Residue replacements in a nanobody against an FtsK domain-containing protein

Target, an FtsK domain-containing protein from Eubacteriales: MEEETVNWGYLTPSLQYHPKQIRLDIKSHCHALITGSSGSGKSYALLYILGSLLKSSPKTCVYFLDFKNSTDFAFLEGHPHYYSGDNCYQGILDYYAKFCDARTKGRNEKRHLLIFDEYPAFVNYLTGKDRQDKTKNCNNVLNAVSEILMLGRGINFGVWVVTQRADSSLFGNGARDNFMVILGLGRMSREQKGMVFTGEDIPDKIYRRGEGILLADGHPLQEVTFPRIQNIVNWKKHIKGLLSYKDS

Starting nanobody (VHH), numbered sequentially along the chain: DVQLVESGGGLVQPGGSLRLSCVASGFTFKDYNMGWVRQAPGKGLEWVSDIYTDGETDYADSVKGRFAISRDNAKNTLYLQMNRLKPEDTAVYYCARHSEFHFYGYPWSFDIAGQGTQVTVSS

Co-folded model of the target and the binder:
Amino acid sequence: MEEETVNWGYLTPSLQYHPKQIRLDIKSHCHALITGSSGSGKSYALLYILGSLLKSSPKTCVYFLDFKNSTDFAFLEGHPHYYSGDNCYQGILDYYAKFCDARTKGRNEKRHLLIFDEYPAFVNYLTGKDRQDKTKNCNNVLNAVSEILMLGRGINFGVWVVTQRADSSLFGNGARDNFMVILGLGRMSREQKGMVFTGEDIPDKIYRRGEGILLADGHPLQEVTFPRIQNIVNWKKHIKGLLSYKDS
Amino acid sequence: DVQLVESGGGLVQPGGSLRLSCVASGFTFKDYNMGWVRQAPGKGLEWVSDIYTDGETDYADSVKGRFAISRDNAKNTLYLQMNRLKPEDTAVYYCARHSEFHFYGYPWSFDIAGQGTQVTVSS
């Protein structure tokens, strides 16, 4: 029997001796919040985790929504499920349609993952656009994401929300409880620590680039470190190659 | 053949300066993050500094503000400028190449190092 797990970084105290991976089961830990300010190492940690996921589960269908059209993710252009800027709206609708189809059929063996970079910023943007255009498109996005967070685990639909700054839209109506993994990288304000790690006793220390805190369901709060990726260009090519794998 | 050849060490009085050089060959230098480690007499390896391909640098607390790492990709050369040297800086200094996944501040995460150059700070 082979267990599908993803490397969510290394236990920071273990680095003095023998680096110990923090590996989490893909299905039970399918929804994640990844937060980190500019310079926190969030982008390379995300790519490291994604590489681990794709090695463990190469047939996973990944939707990558890149609201701010970051240079860190420009290598994903050409991937059928890469959406940037305003196209992120269509991206979440496409993902939600797949989710709804799987729910109607009552089962789904193919793993799906939505990675939404800067989701709170996209929500804020779309809220303003709705006010200007007199539309309610933001409600469609919020409802879709909330429904997938609540119901997606059982049918292999995961969501990773990635952001520089978490806000209350992620945590209203108990939505925080649907993230099985919460990763905070780098320096965080007291407000962000309280919002992201509500009720947790967070060490009062300065986390460097690639260092931070991981809170995962079934595990104590852990200090985590991600390595710097030596050749990021080659790593990005590797990830894109894995994403090009087609199920038959 | 991957090679790293350090030079520039020597004897210097406290408060003095030295500049170490490391010439790399056998790999595409510009694509690798690089660093310096040192080993004082009777001690284990100690990380000193890293420089990344994007130009970022990091330093051990014991040398921050006194040492400056730099690179010249056209010459395949890594440098360490060491100022305000102290007797505690006496060590063999090794130029080192990062492994594929490198952990900040941990000497074991380098995959290759040179032969070293001796720095002696003595009054």

All structures are predictions, and all binding outcomes are computed from them rather than measured.

Mutant 1. N33D and Y52D are made in the starting nanobody, the first reference, where N33 hydrogen-bonds to target Q230 and Y52 rests against target R228. Computed binding goes up, and this mutant becomes the reference. D33 keeps a backbone hydrogen bond to Q230, while D52 only grazes R228. Elsewhere, nanobody D58 gains a salt bridge to target R208, and nanobody H102 settles against R228 and Q230. Added negative charge may suit these arginines, but neither replacement can be credited alone.

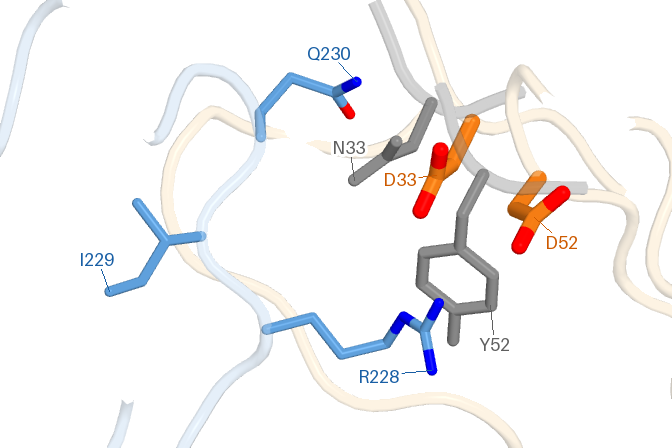
N33D and Y52D near target R228, I229 and Q230, with old side chains in gray, new ones in orange and target residues in blue. Each close-up shows one of several predicted models, with close polar atoms joined by dashes; the text follows the consensus of the predictions, so the two can differ.

Mutant 2. H102W replaces a histidine that touches target R228 and Q230 and shares a backbone hydrogen bond with R228. Predicted affinity is lower. The tryptophan keeps both interactions with R228 but loses Q230, while nanobody S99 and Y104 gain hydrogen bonds to Q230 and R228, respectively. These mixed changes do not clearly explain the decline.

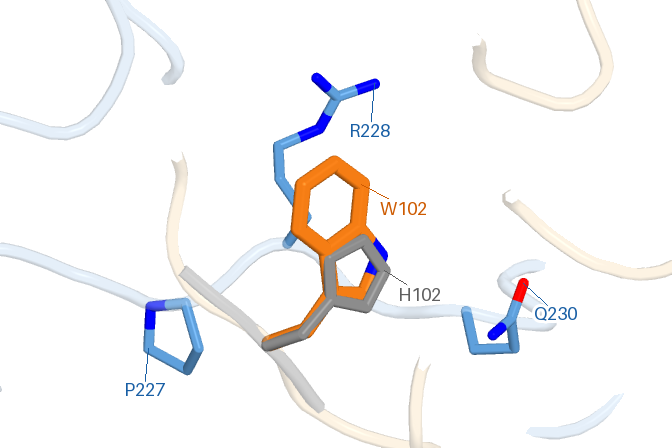
H102W beside target P227, R228 and Q230.

Mutant 3. D33F and H102F put phenylalanines in place of the aspartate bonded to target Q230 and the histidine lying against target R228 and Q230. Computed binding goes down sharply. The nanobody cannot be placed reliably, so its new contacts are unknown. Two nonpolar rings may be a poor match for this polar stretch of target loop.

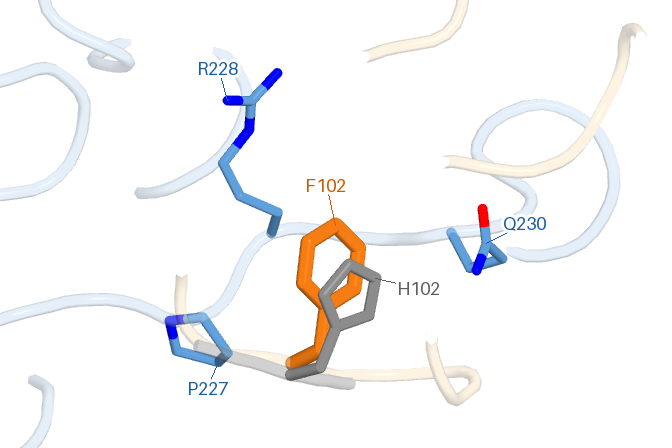
H102F with target P227, R228 and Q230.

Mutant 4. H102Q and Y104E exchange two rings that contact target R228 for flexible polar side chains. Predicted affinity is much lower, and no dependable binding arrangement emerges. Although glutamate could in principle pair with arginine, charge may not compensate for the loss of ring surface.

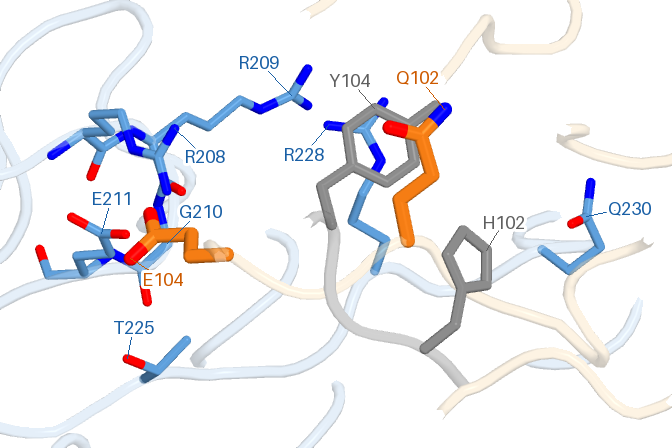
H102Q and Y104E laid onto the reference pose, near target R208, R209, E211, T225, R228 and Q230.

Mutant 5. D33Q, Y106K and W108L are made together. In the reference, D33 bonds to target Q230, Y106 touches target L15 and Q16, and W108 covers target L15 and P19 while hydrogen-bonding to the L15 backbone. Computed binding goes down by a wide margin, leaving the nanobody's position uncertain. Removing two aromatic groups from around L15 is a plausible cause, though D33Q may contribute.

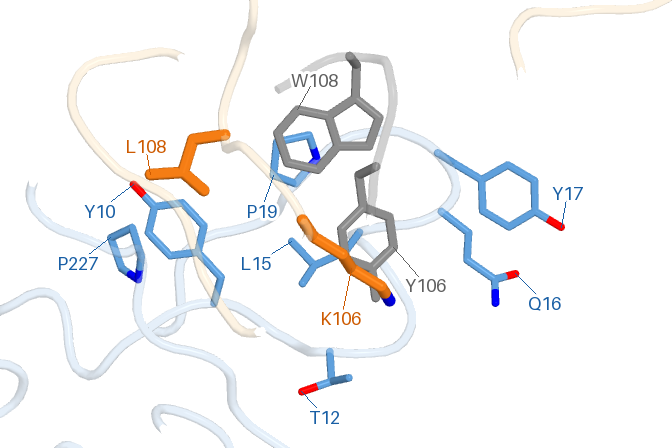
Y106K and W108L superimposed on the reference pose, near target L15, Q16, Y17 and P19.

Mutant 6. F103A removes a ring that contacts target Y10, L15, T225, F226 and P227, and Y106F takes the hydroxyl from a ring beside target L15 and Q16. The pair has far lower predicted affinity and yields no trustworthy model of the complex. Alanine probably leaves a largely hydrophobic patch uncovered, but its effect is not separated from that of Y106F.

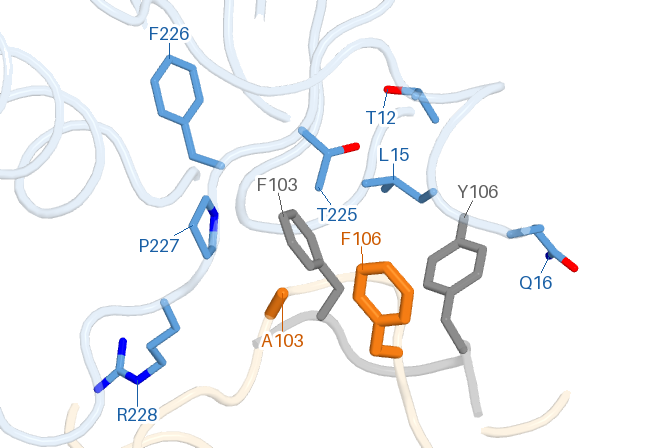
F103A and Y106F among target L15, Q16, T225, F226 and P227.

Mutant 7. W108N replaces the tryptophan that lies over target L15 and P19 and bonds to the L15 backbone. Computed binding goes down. The asparagine hydrogen-bonds to the backbones of target L15 and Y17 but loses the nonpolar contacts, which in this background seem to be worth more than the added bond.

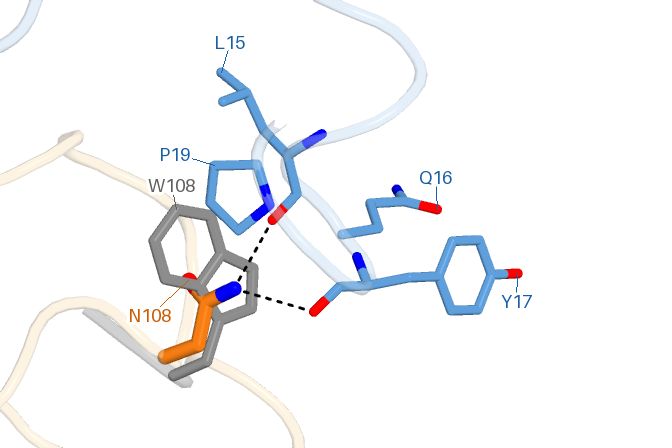
W108N next to target L15, Q16, Y17 and P19.

Mutant 8. Y32H substitutes a smaller ring for a tyrosine that leans on target Q230. Predicted affinity is essentially unchanged, and mutant 1 remains the reference. The histidine also touches Q230, suggesting that either ring can supply this contact.

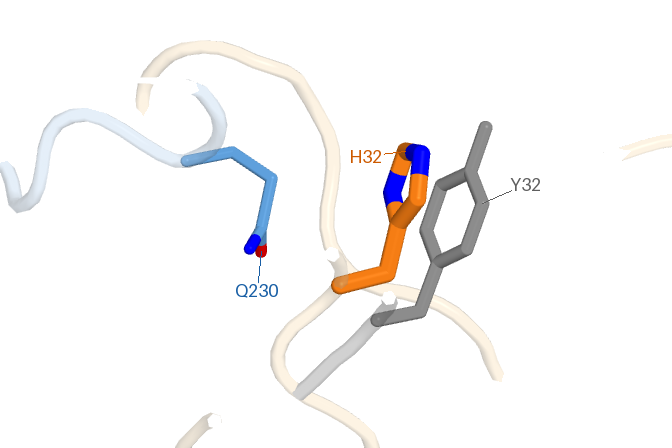
Y32H beside target Q230.

Mutant 9. H102W, Y104P and W108N are combined. Beforehand, H102 contacts target R228 and Q230, Y104 contacts R228, and W108 contacts target L15 and P19. Computed binding goes up, and all three replacements enter the reference. W102 and P104 both lie against R228, while N108 touches P19 and bonds to the backbones of target L15, Q16 and Y17. Nanobody S99 gains a backbone hydrogen bond to Q230, and nanobody F103 reaches P19. Since H102W and W108N are each unfavorable alone, the replacements appear to cooperate. Proline may restrain the nanobody loop in a shape that suits the other two, although Y104P is not tested by itself.

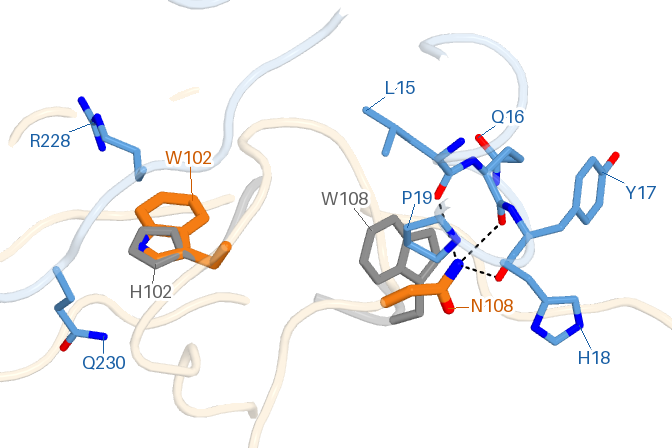
W108N and H102W with target L15, Q16, Y17, P19, R228 and Q230.

Mutant 10. D58Y alters a residue that now has no consistent target partner, and F101K replaces a ring nestled among target Y48, P227, I229 and W235. Predicted affinity is far lower, with no reliable placement of the nanobody. The cost of burying a charged lysine in that hydrophobic cluster is the likelier explanation, but an effect of D58Y cannot be excluded.

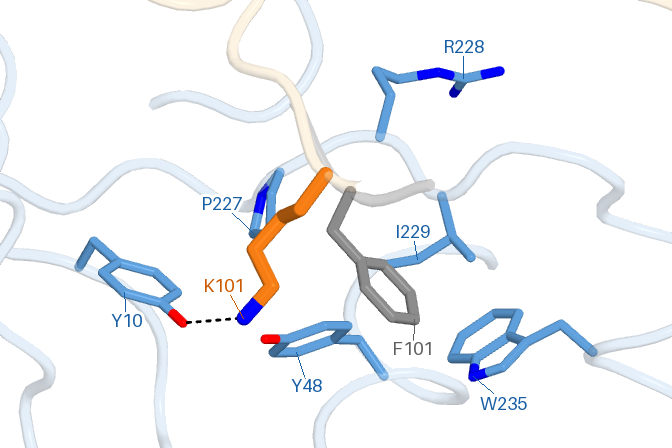
F101K amid target Y48, P227, I229 and W235.

Mutant 11. W102H restores histidine where tryptophan contacts target R228 and pairs with its backbone. Computed binding goes down steeply. The histidine keeps those interactions and adds target Q230, and nanobody N108 gains contact with target Y17, so the contacts do not account for the loss. Comparison with mutant 2 indicates a dependence on context: histidine is favored alongside Y104 and W108, and tryptophan alongside P104 and N108.

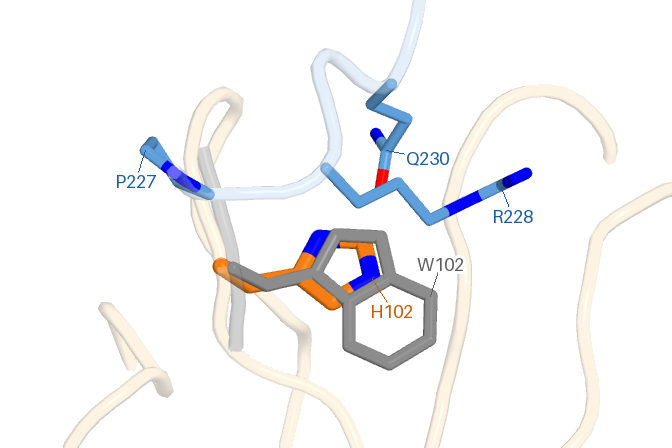
W102H near target P227, R228 and Q230.

Mutant 12. D52Y returns the original tyrosine in place of an aspartate that scarcely reaches target R228. Predicted affinity is higher, making this mutant the reference. The ring rests against R228, and nanobody E100 gains a hydrogen bond to the backbone of target N231. An aromatic face probably serves this arginine better than a poorly engaged carboxylate. The gain in mutant 1 may therefore come from N33D, although the backgrounds differ.

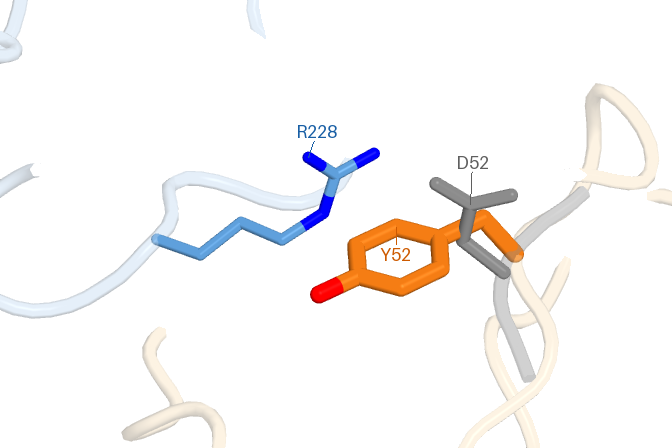
D52Y alongside target R228.

Mutant 13. F101Y adds a hydroxyl to the ring surrounded by target Y48, P227, I229 and W235. Computed binding goes down. The tyrosine loses Y48 and keeps the other contacts, suggesting that this hydrophobic site has little tolerance for extra bulk or polarity at the tip of the ring.

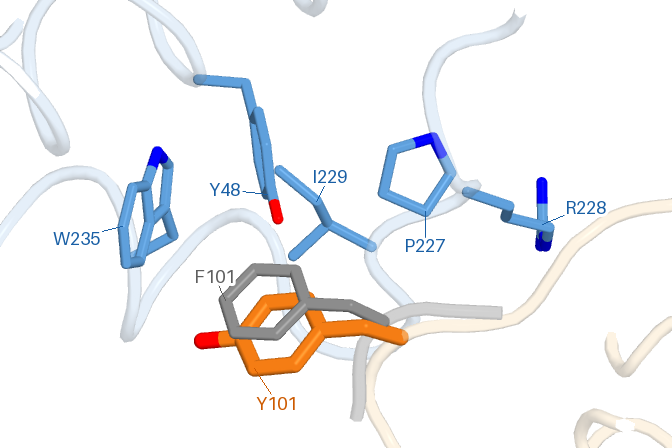
F101Y with target Y48, P227, I229 and W235.

Mutant 14. Y32S, D33Q and F103T are introduced together. In the reference, Y32 only brushes target Q230, while D33 bonds to Q230 and now forms a salt bridge with target R228. F103 spans target Y10, L15, P19, T225, F226 and P227. Predicted affinity is much lower, and the model settles on no credible complex. Loss of the broad F103 contact, the D33 charge or both could be responsible.

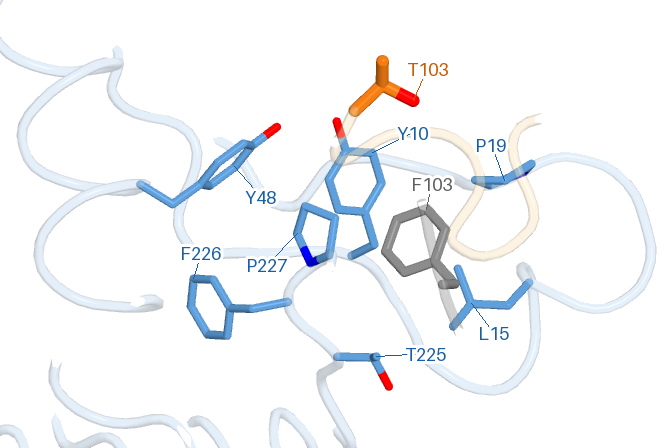
F103T laid onto the reference pose, near target Y10, L15, P19, T225, F226 and P227.

Mutant 15. E100T shortens a residue that pairs backbone to backbone with target Q230, touches target N231 and hydrogen-bonds to the N231 backbone. With this replacement, computed binding goes down. The threonine retains only the Q230 bond, probably because it is too short to reach N231.

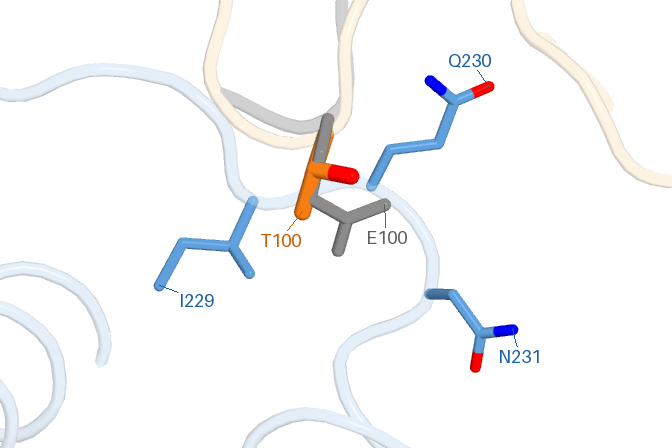
E100T beside target I229, Q230 and N231.

Mutant 16. Y52F removes the hydroxyl from the tyrosine resting on target R228. Predicted affinity stays about the same, and the reference is retained. Phenylalanine makes the same contact, which suggests that the ring matters more here than the hydroxyl.

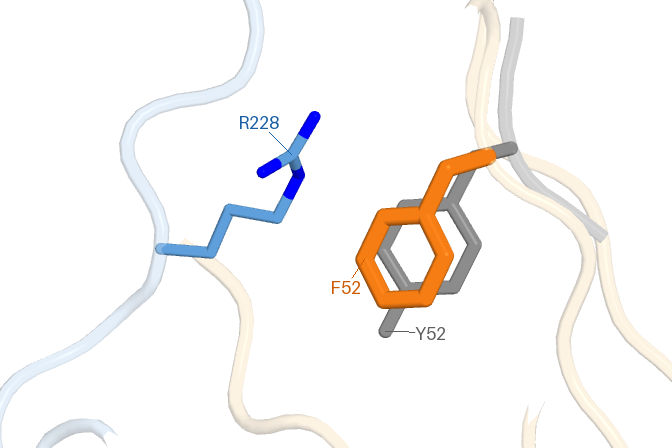
Y52F next to target R228.

The best design overall is mutant 12, which differs from the starting nanobody by N33D, H102W, Y104P and W108N. Its predicted affinity is far higher than at the start, and its interface is modelled with moderate confidence.

Final sequence: DVQLVESGGGLVQPGGSLRLSCVASGFTFKDYDMGWVRQAPGKGLEWVSDIYTDGETDYADSVKGRFAISRDNAKNTLYLQMNRLKPEDTAVYYCARHSEFWFPGYPNSFDIAGQGTQVTVSS

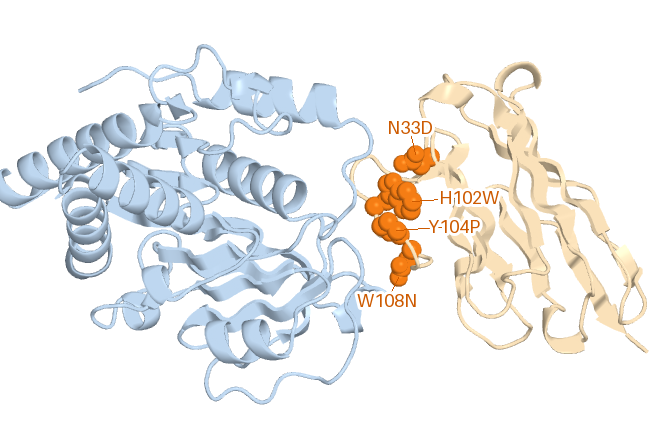
The whole final complex, with the target in pale blue, the nanobody in pale orange and side chains that differ from the start as orange spheres.

The predictions favor a binder that covers the target's hydrophobic surface around P227 with two phenylalanines, F101 facing target Y48, I229 and W235, and F103 facing target Y10, L15 and F226. The evidence is more direct for F101, since F103 is changed only in combinations. Binder positions 100 and 102 hold the target loop through backbone hydrogen bonds to Q230 and R228, and glutamate at 100 also reaches target N231. Around target R228, the models favor an aromatic ring at binder position 52 and probably aspartate at 33. Binder W102, P104 and N108 are favored as a set, with the asparagine bonding to the target backbone from L15 to Y17, whereas position 32 accepts tyrosine or histidine. The predictions argue against polar groups at 101, small side chains at 103, shortening E100, and introducing either W102 or N108 on its own.